# Tuning an antibody against a Fictibacillus L,D-transpeptidase domain protein

The starting design is an antibody Fv that sits mostly on the loops of its target, an L,D-TPase catalytic domain-containing protein from Fictibacillus. All structures and outcomes here are computed predictions, not assay measurements.

Target sequence: MPAVIGKNGISPAKKEGDGKSPAGIYDIGRSFGTVKKPSGITLKYTKTDQYDYWVDDVTSKDYNKWIVYKGDPNKRWKSFERMQLEPLYHYGAVIEYNMDPIVKGDGSAIFFHVWRASDKPTAGCTATSKENVLQLLRWMDPSKKPVFIQGTEKQMKEMY

Starting design: VH: EVQLVQSGAEVKKPGESLKISCKGSGYTSTTYGIGWVRQMPGKGLEWMGMIIPIISNTRYSPSFQGQVTISADKSITTAYLQWSSLKASDTAMYYCARAKLHNLLPYFDPWGQGTLVTVSS VL: DIVMTQTPLSSPVTLGQPASISCRSSQSLLLEDVVLLLSWLQQRPGQPPRLLIYKVSNRASGVPDRFSGSGAGTDFTLKISRVEAEDVGVYYCMQTYKRPYTFGGGTKVEIK

A model of the two together, with the target as the first chain:
Amino acid sequence: MPAVIGKNGISPAKKEGDGKSPAGIYDIGRSFGTVKKPSGITLKYTKTDQYDYWVDDVTSKDYNKWIVYKGDPNKRWKSFERMQLEPLYHYGAVIEYNMDPIVKGDGSAIFFHVWRASDKPTAGCTATSKENVLQLLRWMDPSKKPVFIQGTEKQMKEMY
Amino acid sequence: EVQLVQSGAEVKKPGESLKISCKGSGYTSTTYGIGWVRQMPGKGLEWMGMIIPIISNTRYSPSFQGQVTISADKSITTAYLQWSSLKASDTAMYYCARAKLHNLLPYFDPWGQGTLVTVSS
Amino acid sequence: DIVMTQTPLSSPVTLGQPASISCRSSQSLLLEDVVLLLSWLQQRPGQPPRLLIYKVSNRASGVPDRFSGSGAGTDFTLKISRVEAEDVGVYYCMQTYKRPYTFGGGTKVEIK
């Protein structure tokens, strides 16, 4: 299935703001969407609202975390993602890059989600059509230990 | 608490086979490697190789290629280091260590407690 | 293979004083001009190795802030700002930039 990645390619040496998607093998975290959980999804699923943020502020103790917050996010963080966002976050899942442990500045907010268009790259996430994201979410069974693998054949051979 | 627990000390004769184990607990992630490290008596550390169990990927240091076999069980919770024919020069402490893959290329945390292997006639 | 050279081989220190350990690699450990793949390990007497520092300067969980790492290019340093009795042991640098992964020869830290 067709997909788009970060505008500056795939790298095993990602940093915050570099426009690159991370090369490697990653766990898949929670799924999410702007709508009620579709049938057939067995991953943990969060229906997002206006209080759901992902923090990408490198100076914050909340860096690279999903935070539920009812206050003014501009007074709390220098930078963040609103998780209730169409069309990009209509459906998605967290790719667990830089989350165990979190290293400030190594990159944040890496998801697979719905694309803007088939010819529009991301800032580091991996994206495909709404229909394909939903199909992948339904395919993922936590008991089968699904993983996200991303990289060129050369990168994967050299890294592992 | 994440732990790697290794099998107990072994006393063997040259020519015997041996399989030692490293069992992980306290984590649910499958995106890791298990590396094996040798420490000869009074010496430093030597990386022997690593397995990434979820993809059945095994890599050896050239010095150990063909000398040992690194494997993992189907549940991917236990890794193994094995010799088909031990030599006296295999006398050493053997450590396993978990390679984290999430945050760029591997670094090893935690380490197992070690398995002392003594090979003598 | 990338050779890792540590100095000094032995570092006797007075309790409460600083210690500094150097590690030099035979080639750059810099991946894509961004990240240096150098770790520091501690091995206390009779114990397995323990990760102290990864990617040059990031402390592992539970490692006191008296341990710090720095470096650039091929030269790396581990510092202990105030040595405590529990810091006795052998310290190793390790590169994971290219297989085979290799360690420095070790630096023994001891209280004089």

H: and L: mark the antibody's heavy and light chains, and residues without a prefix belong to the target. Numbering is sequential along each chain.

CDR-H1 lies against target Ile25, Tyr26 and Asp27. CDR-H2, CDR-H3 and CDR-L3 gather around Tyr160, at the end of the target sequence, and CDR-H3 also reaches Asp100 and Pro101. CDR-L1 covers Pro12 and Ala13. Each mutation is made on the best design so far, the working design, and compared with it.

1. Mutating H: threonine 31 to aspartate is predicted to destabilize the complex severely, so threonine stays. H:Thr31 rests against Ile25, Tyr26 and Val147 and hydrogen bonds to Asp27. The aspartate cannot be placed reliably, but repulsion from Asp27 is a plausible cause.

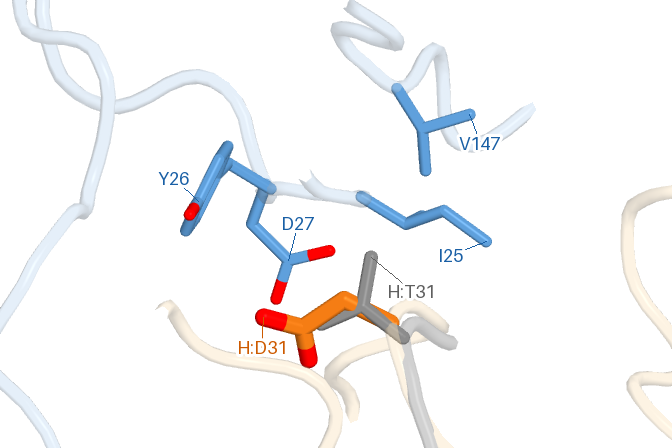
H: threonine 31 (gray) to aspartate (orange), with target Ile25, Tyr26, Asp27 and Val147 in blue. Each close-up shows one of several predicted models, with close polar atoms joined by dashes; the text counts only contacts that most of the models share.

2. Changing H: leucine 101 to tryptophan is predicted to boost binding, and the working design adopts it. Both side chains lie against Tyr160, but tryptophan adds a hydrogen bond to the Met159 backbone. Its broad ring and NH donor probably suit this site better than a plain hydrocarbon. Elsewhere, H:Tyr32 gains a hydrogen bond to Asp100, while H:Thr31 and H:His102 lose theirs to Asp27.

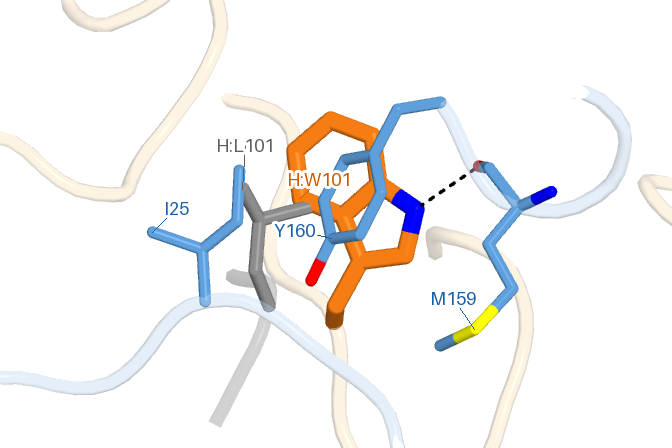
H: leucine 101 to tryptophan, with target Ile25, Met159 and Tyr160.

3. With H: threonine 31 to arginine, predicted binding is about unchanged, and threonine remains. Arginine keeps the packing against Ile25 and Tyr26 and adds salt bridges to Asp27 and Asp100. The charges match, but the cost of ordering and desolvating a long side chain may cancel the benefit.

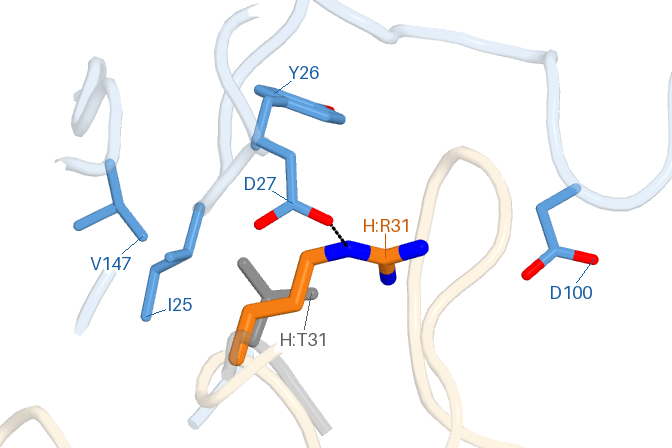
H: threonine 31 to arginine, with target Ile25, Tyr26, Asp27 and Asp100.

4. The mutation L: glutamate 32 to aspartate is roughly neutral in silico and is not kept. Glutamate hydrogen bonds to Ser11 and leans on Pro12 and Ala13, whereas the shorter aspartate only grazes them. Those contacts seem to contribute little.

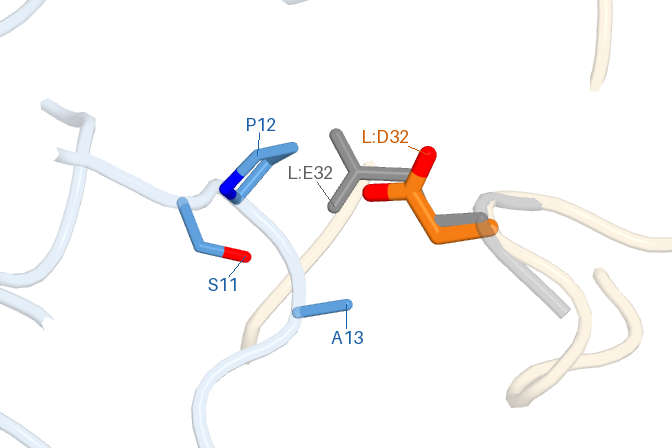
L: glutamate 32 to aspartate, with target Ser11, Pro12 and Ala13.

5. A design carrying H: tyrosine 107 to lysine is about level by the score, so the working design stands. Tyrosine only brushes Pro101, and lysine finds no lasting partner. Nearby CDR-H3 contacts rearrange, but this position appears peripheral.

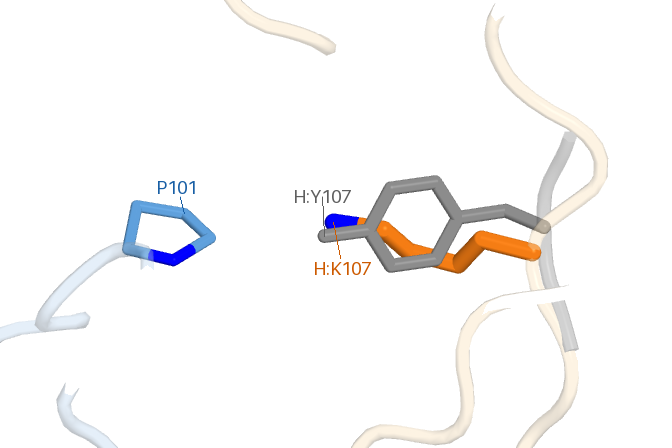
H: tyrosine 107 to lysine, with target Pro101.

6. For H: leucine 104 to glycine, the predicted effect is positive, and the mutation joins H:Trp101 in the working design. Leucine presses against Pro12 and Ala13, with a main-chain hydrogen bond to Pro12. Glycine merely skims Ala23, Tyr26, Met159 and Tyr160, so its own contacts do not explain the gain. Less bulk or a freer backbone may let its neighbors settle: H:Lys100 now packs against Asp100, and L:Leu31 and L:Val34 against Ala13.

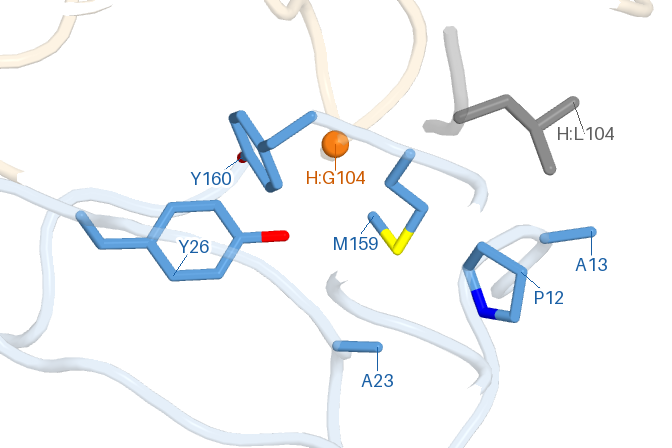
H: leucine 104 to glycine, with target Pro12, Ala13, Ala23, Tyr26, Met159 and Tyr160.

7. Switching L: arginine 99 to tyrosine is predicted to diminish binding, and arginine is retained. Arginine hydrogen bonds to the backbone of Lys157 and Glu158, while tyrosine instead lies against Tyr160 and bonds to its backbone. The end of a helix exposes carbonyl oxygens, which probably favor a positively charged donor.

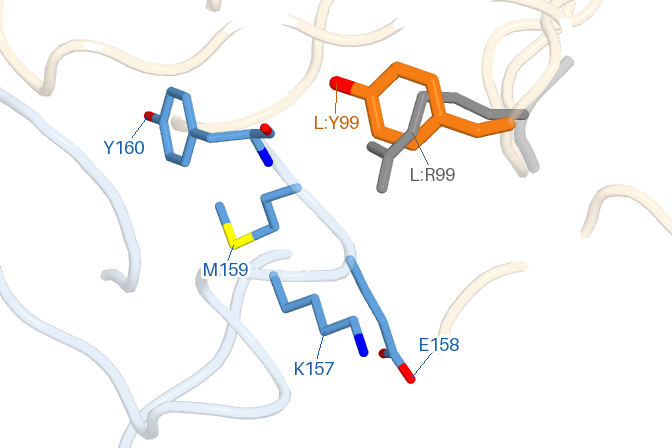
L: arginine 99 to tyrosine, with target Lys157, Glu158, Met159 and Tyr160.

8. The design with H: arginine 59 to phenylalanine underperforms in silico and is set aside. This CDR-H2 arginine hydrogen bonds to the backbone of Lys157 and Tyr160 and also packs against Tyr160. Phenylalanine cannot donate those bonds and makes no stable contact, again suggesting that this end of the target favors donors.

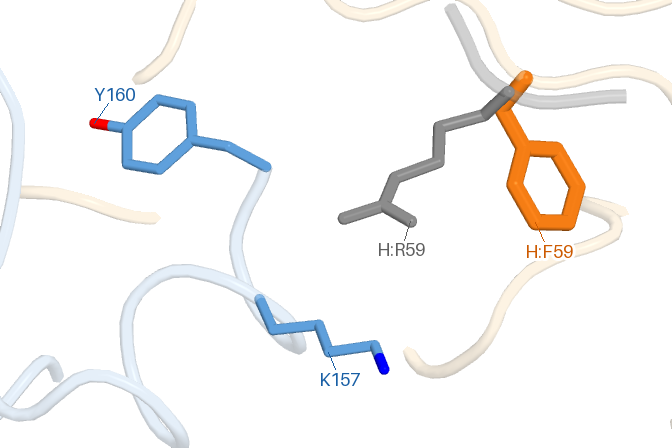
H: arginine 59 to phenylalanine, with target Lys157 and Tyr160.

9. Reverting H: tryptophan 101 to leucine is inferior by the score, so tryptophan stays. Leucine still meets Tyr160, but the bond to the Met159 backbone disappears, as does that from H:Asn57 to the Tyr160 backbone. H:Thr31 recovers contacts with Asp27 and Val147, apparently without compensating. The preference for tryptophan thus holds with H:Gly104 present.

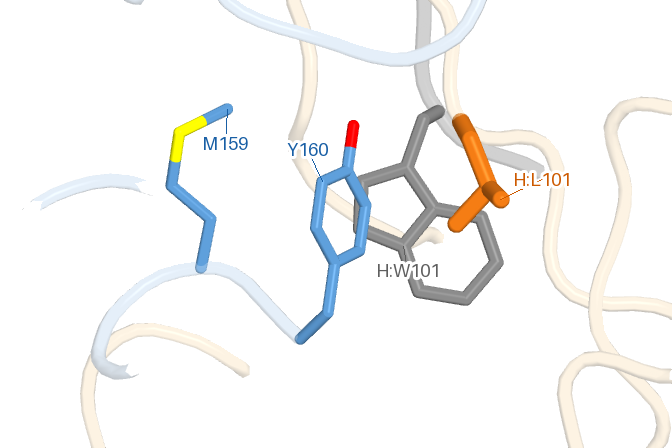
H: tryptophan 101 to leucine, with target Met159 and Tyr160.

10. The predicted effect of L: leucine 31 to methionine is negative, and the mutation is dropped. Leucine covers both Pro12 and Ala13, but methionine reaches only Pro12. A branched side chain may fit this loop more snugly than a flexible, linear one.

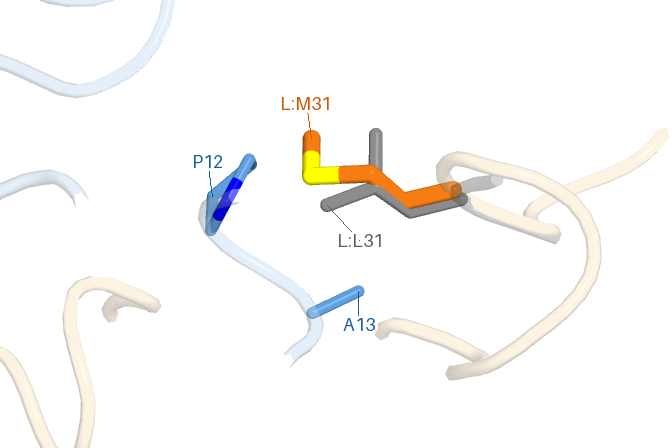
L: leucine 31 to methionine, with target Pro12 and Ala13.

11. Changing L: leucine 29 to valine makes little predicted difference, and leucine remains. Neither residue holds a steady contact with the target. Neighboring CDR-L1 residues trade contacts around Ala13, with no apparent net benefit.

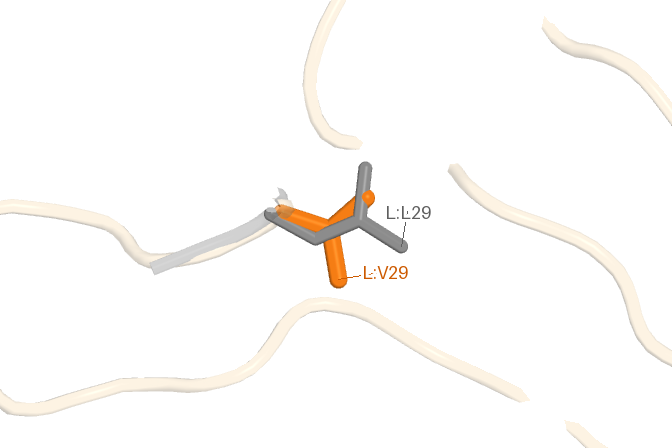
L: leucine 29 to valine, with no target residue near enough to be drawn.

12. Mutating H: threonine 31 to tyrosine is predicted to diminish binding sharply, so the working design keeps threonine. Tyrosine preserves the packing against Ile25 and Tyr26 and even adds a hydrogen bond to the Ile25 backbone, so the contacts do not account for the loss. Since arginine is tolerated in design 3, size alone is an unlikely cause, though a rigid ring may be harder to accommodate.

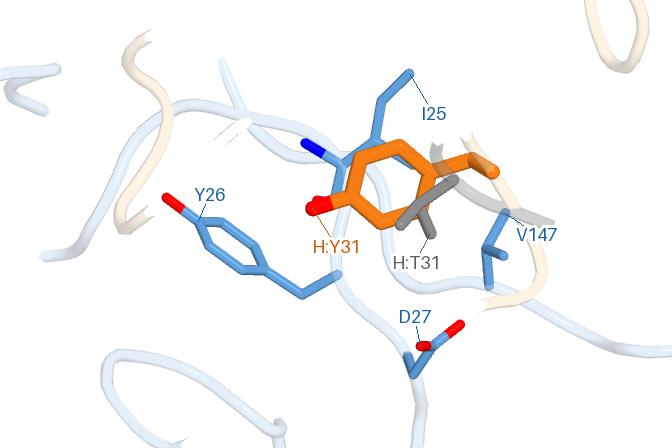
H: threonine 31 to tyrosine, with target Ile25, Tyr26, Asp27 and Val147.

13. The mutation H: glycine 104 to lysine is predicted to destabilize the complex and is not adopted. Where glycine hardly meets the target, lysine packs against Pro12 and Met159 and forms a main-chain hydrogen bond to Pro12. Like leucine, it touches more and fares worse, which suggests that this position needs smallness or flexibility.

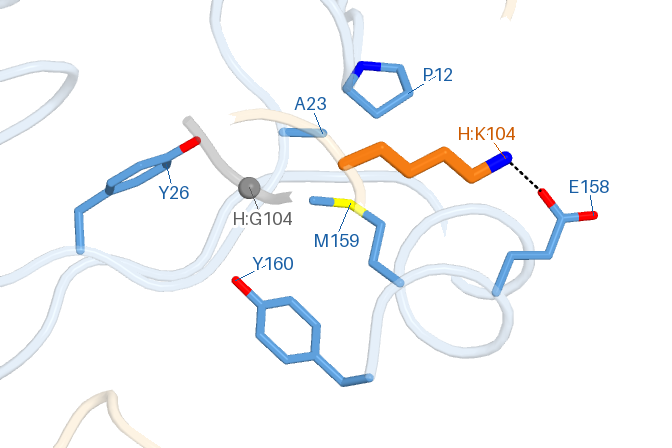
H: glycine 104 to lysine, with target Pro12, Tyr26, Met159 and Tyr160.

14. The design with H: histidine 102 to asparagine outperforms in silico and becomes the working design. Asparagine keeps histidine's hydrogen bond to the Pro101 backbone but gives up the bond to Asn98 and the contact with Val103. Meanwhile, L:Glu32 regains Ala13 and releases Ser11. These changes offer no clear explanation, although a smaller polar residue may sit more easily here.

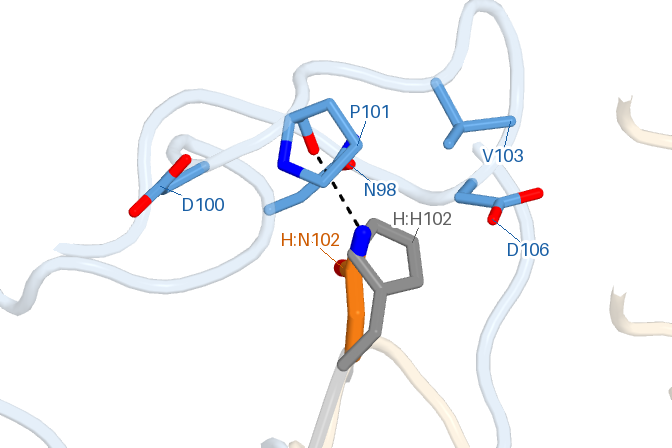
H: histidine 102 to asparagine, with target Asn98, Pro101 and Val103.

15. Changing L: valine 34 to lysine gives a design that is inferior by the score, so valine stays. Valine rests on Ala13 and Lys14. Lysine contacts Ala13 and Lys15 and forms a salt bridge with Asp18, but it also approaches Lys20. Repulsion in this lysine-rich stretch may outweigh the new pairing.

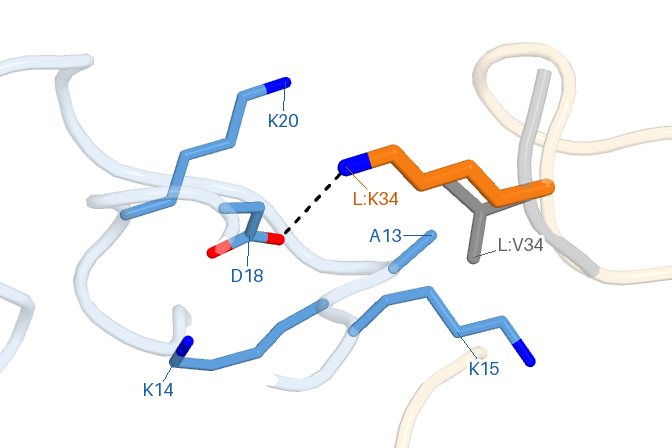
L: valine 34 to lysine, with target Ala13, Lys14, Lys15, Asp18 and Lys20.

The best overall is design 14, which combines H:Trp101, H:Asn102 and H:Gly104, all in CDR-H3. It is far superior to the start by the score, and its interface is predicted with confidence.

Final design: VH: EVQLVQSGAEVKKPGESLKISCKGSGYTSTTYGIGWVRQMPGKGLEWMGMIIPIISNTRYSPSFQGQVTISADKSITTAYLQWSSLKASDTAMYYCARAKWNNGLPYFDPWGQGTLVTVSS VL: DIVMTQTPLSSPVTLGQPASISCRSSQSLLLEDVVLLLSWLQQRPGQPPRLLIYKVSNRASGVPDRFSGSGAGTDFTLKISRVEAEDVGVYYCMQTYKRPYTFGGGTKVEIK

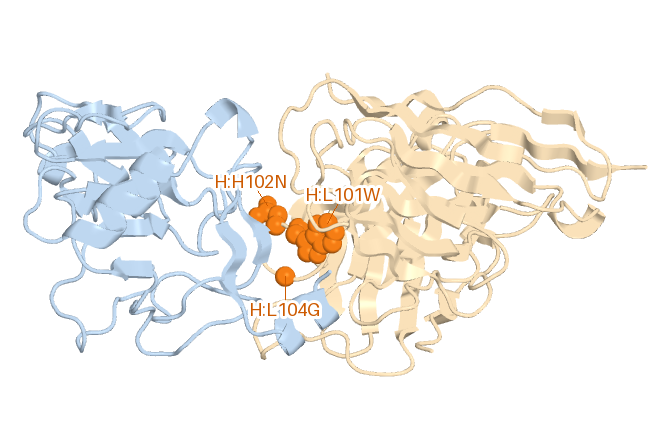
The final complex, with the target in pale blue, the antibody in pale orange and the mutated side chains as orange spheres.

So what does this target want from a binder? Around Lys157 to Tyr160, the predictions favor side chains that donate hydrogen bonds to the backbone, along with packing against Tyr160. H:Trp101, H:Arg59 and L:Arg99 carry this patch. Within CDR-H3, they favor the compact, polar H:Asn102 and the minimal H:Gly104. The branched L:Leu31 suits Pro12 and Ala13, and the small H:Thr31 suffices against Ile25 and Tyr26. The final model also shows H:Asn103 bonding to Lys14, Tyr97 and Asp106, and salt bridges from H:Lys100 to Asp100 and L:Lys55 to Asp106, though no mutation tests these.

The predictions argue against aspartate or tyrosine in place of H:Thr31, aromatic replacements for H:Arg59 or L:Arg99, bulk at H:Gly104, methionine for L:Leu31 and lysine for L:Val34. They also advise against adding contacts for their own sake, since a new salt bridge or hydrogen bond does not reliably improve predicted binding here.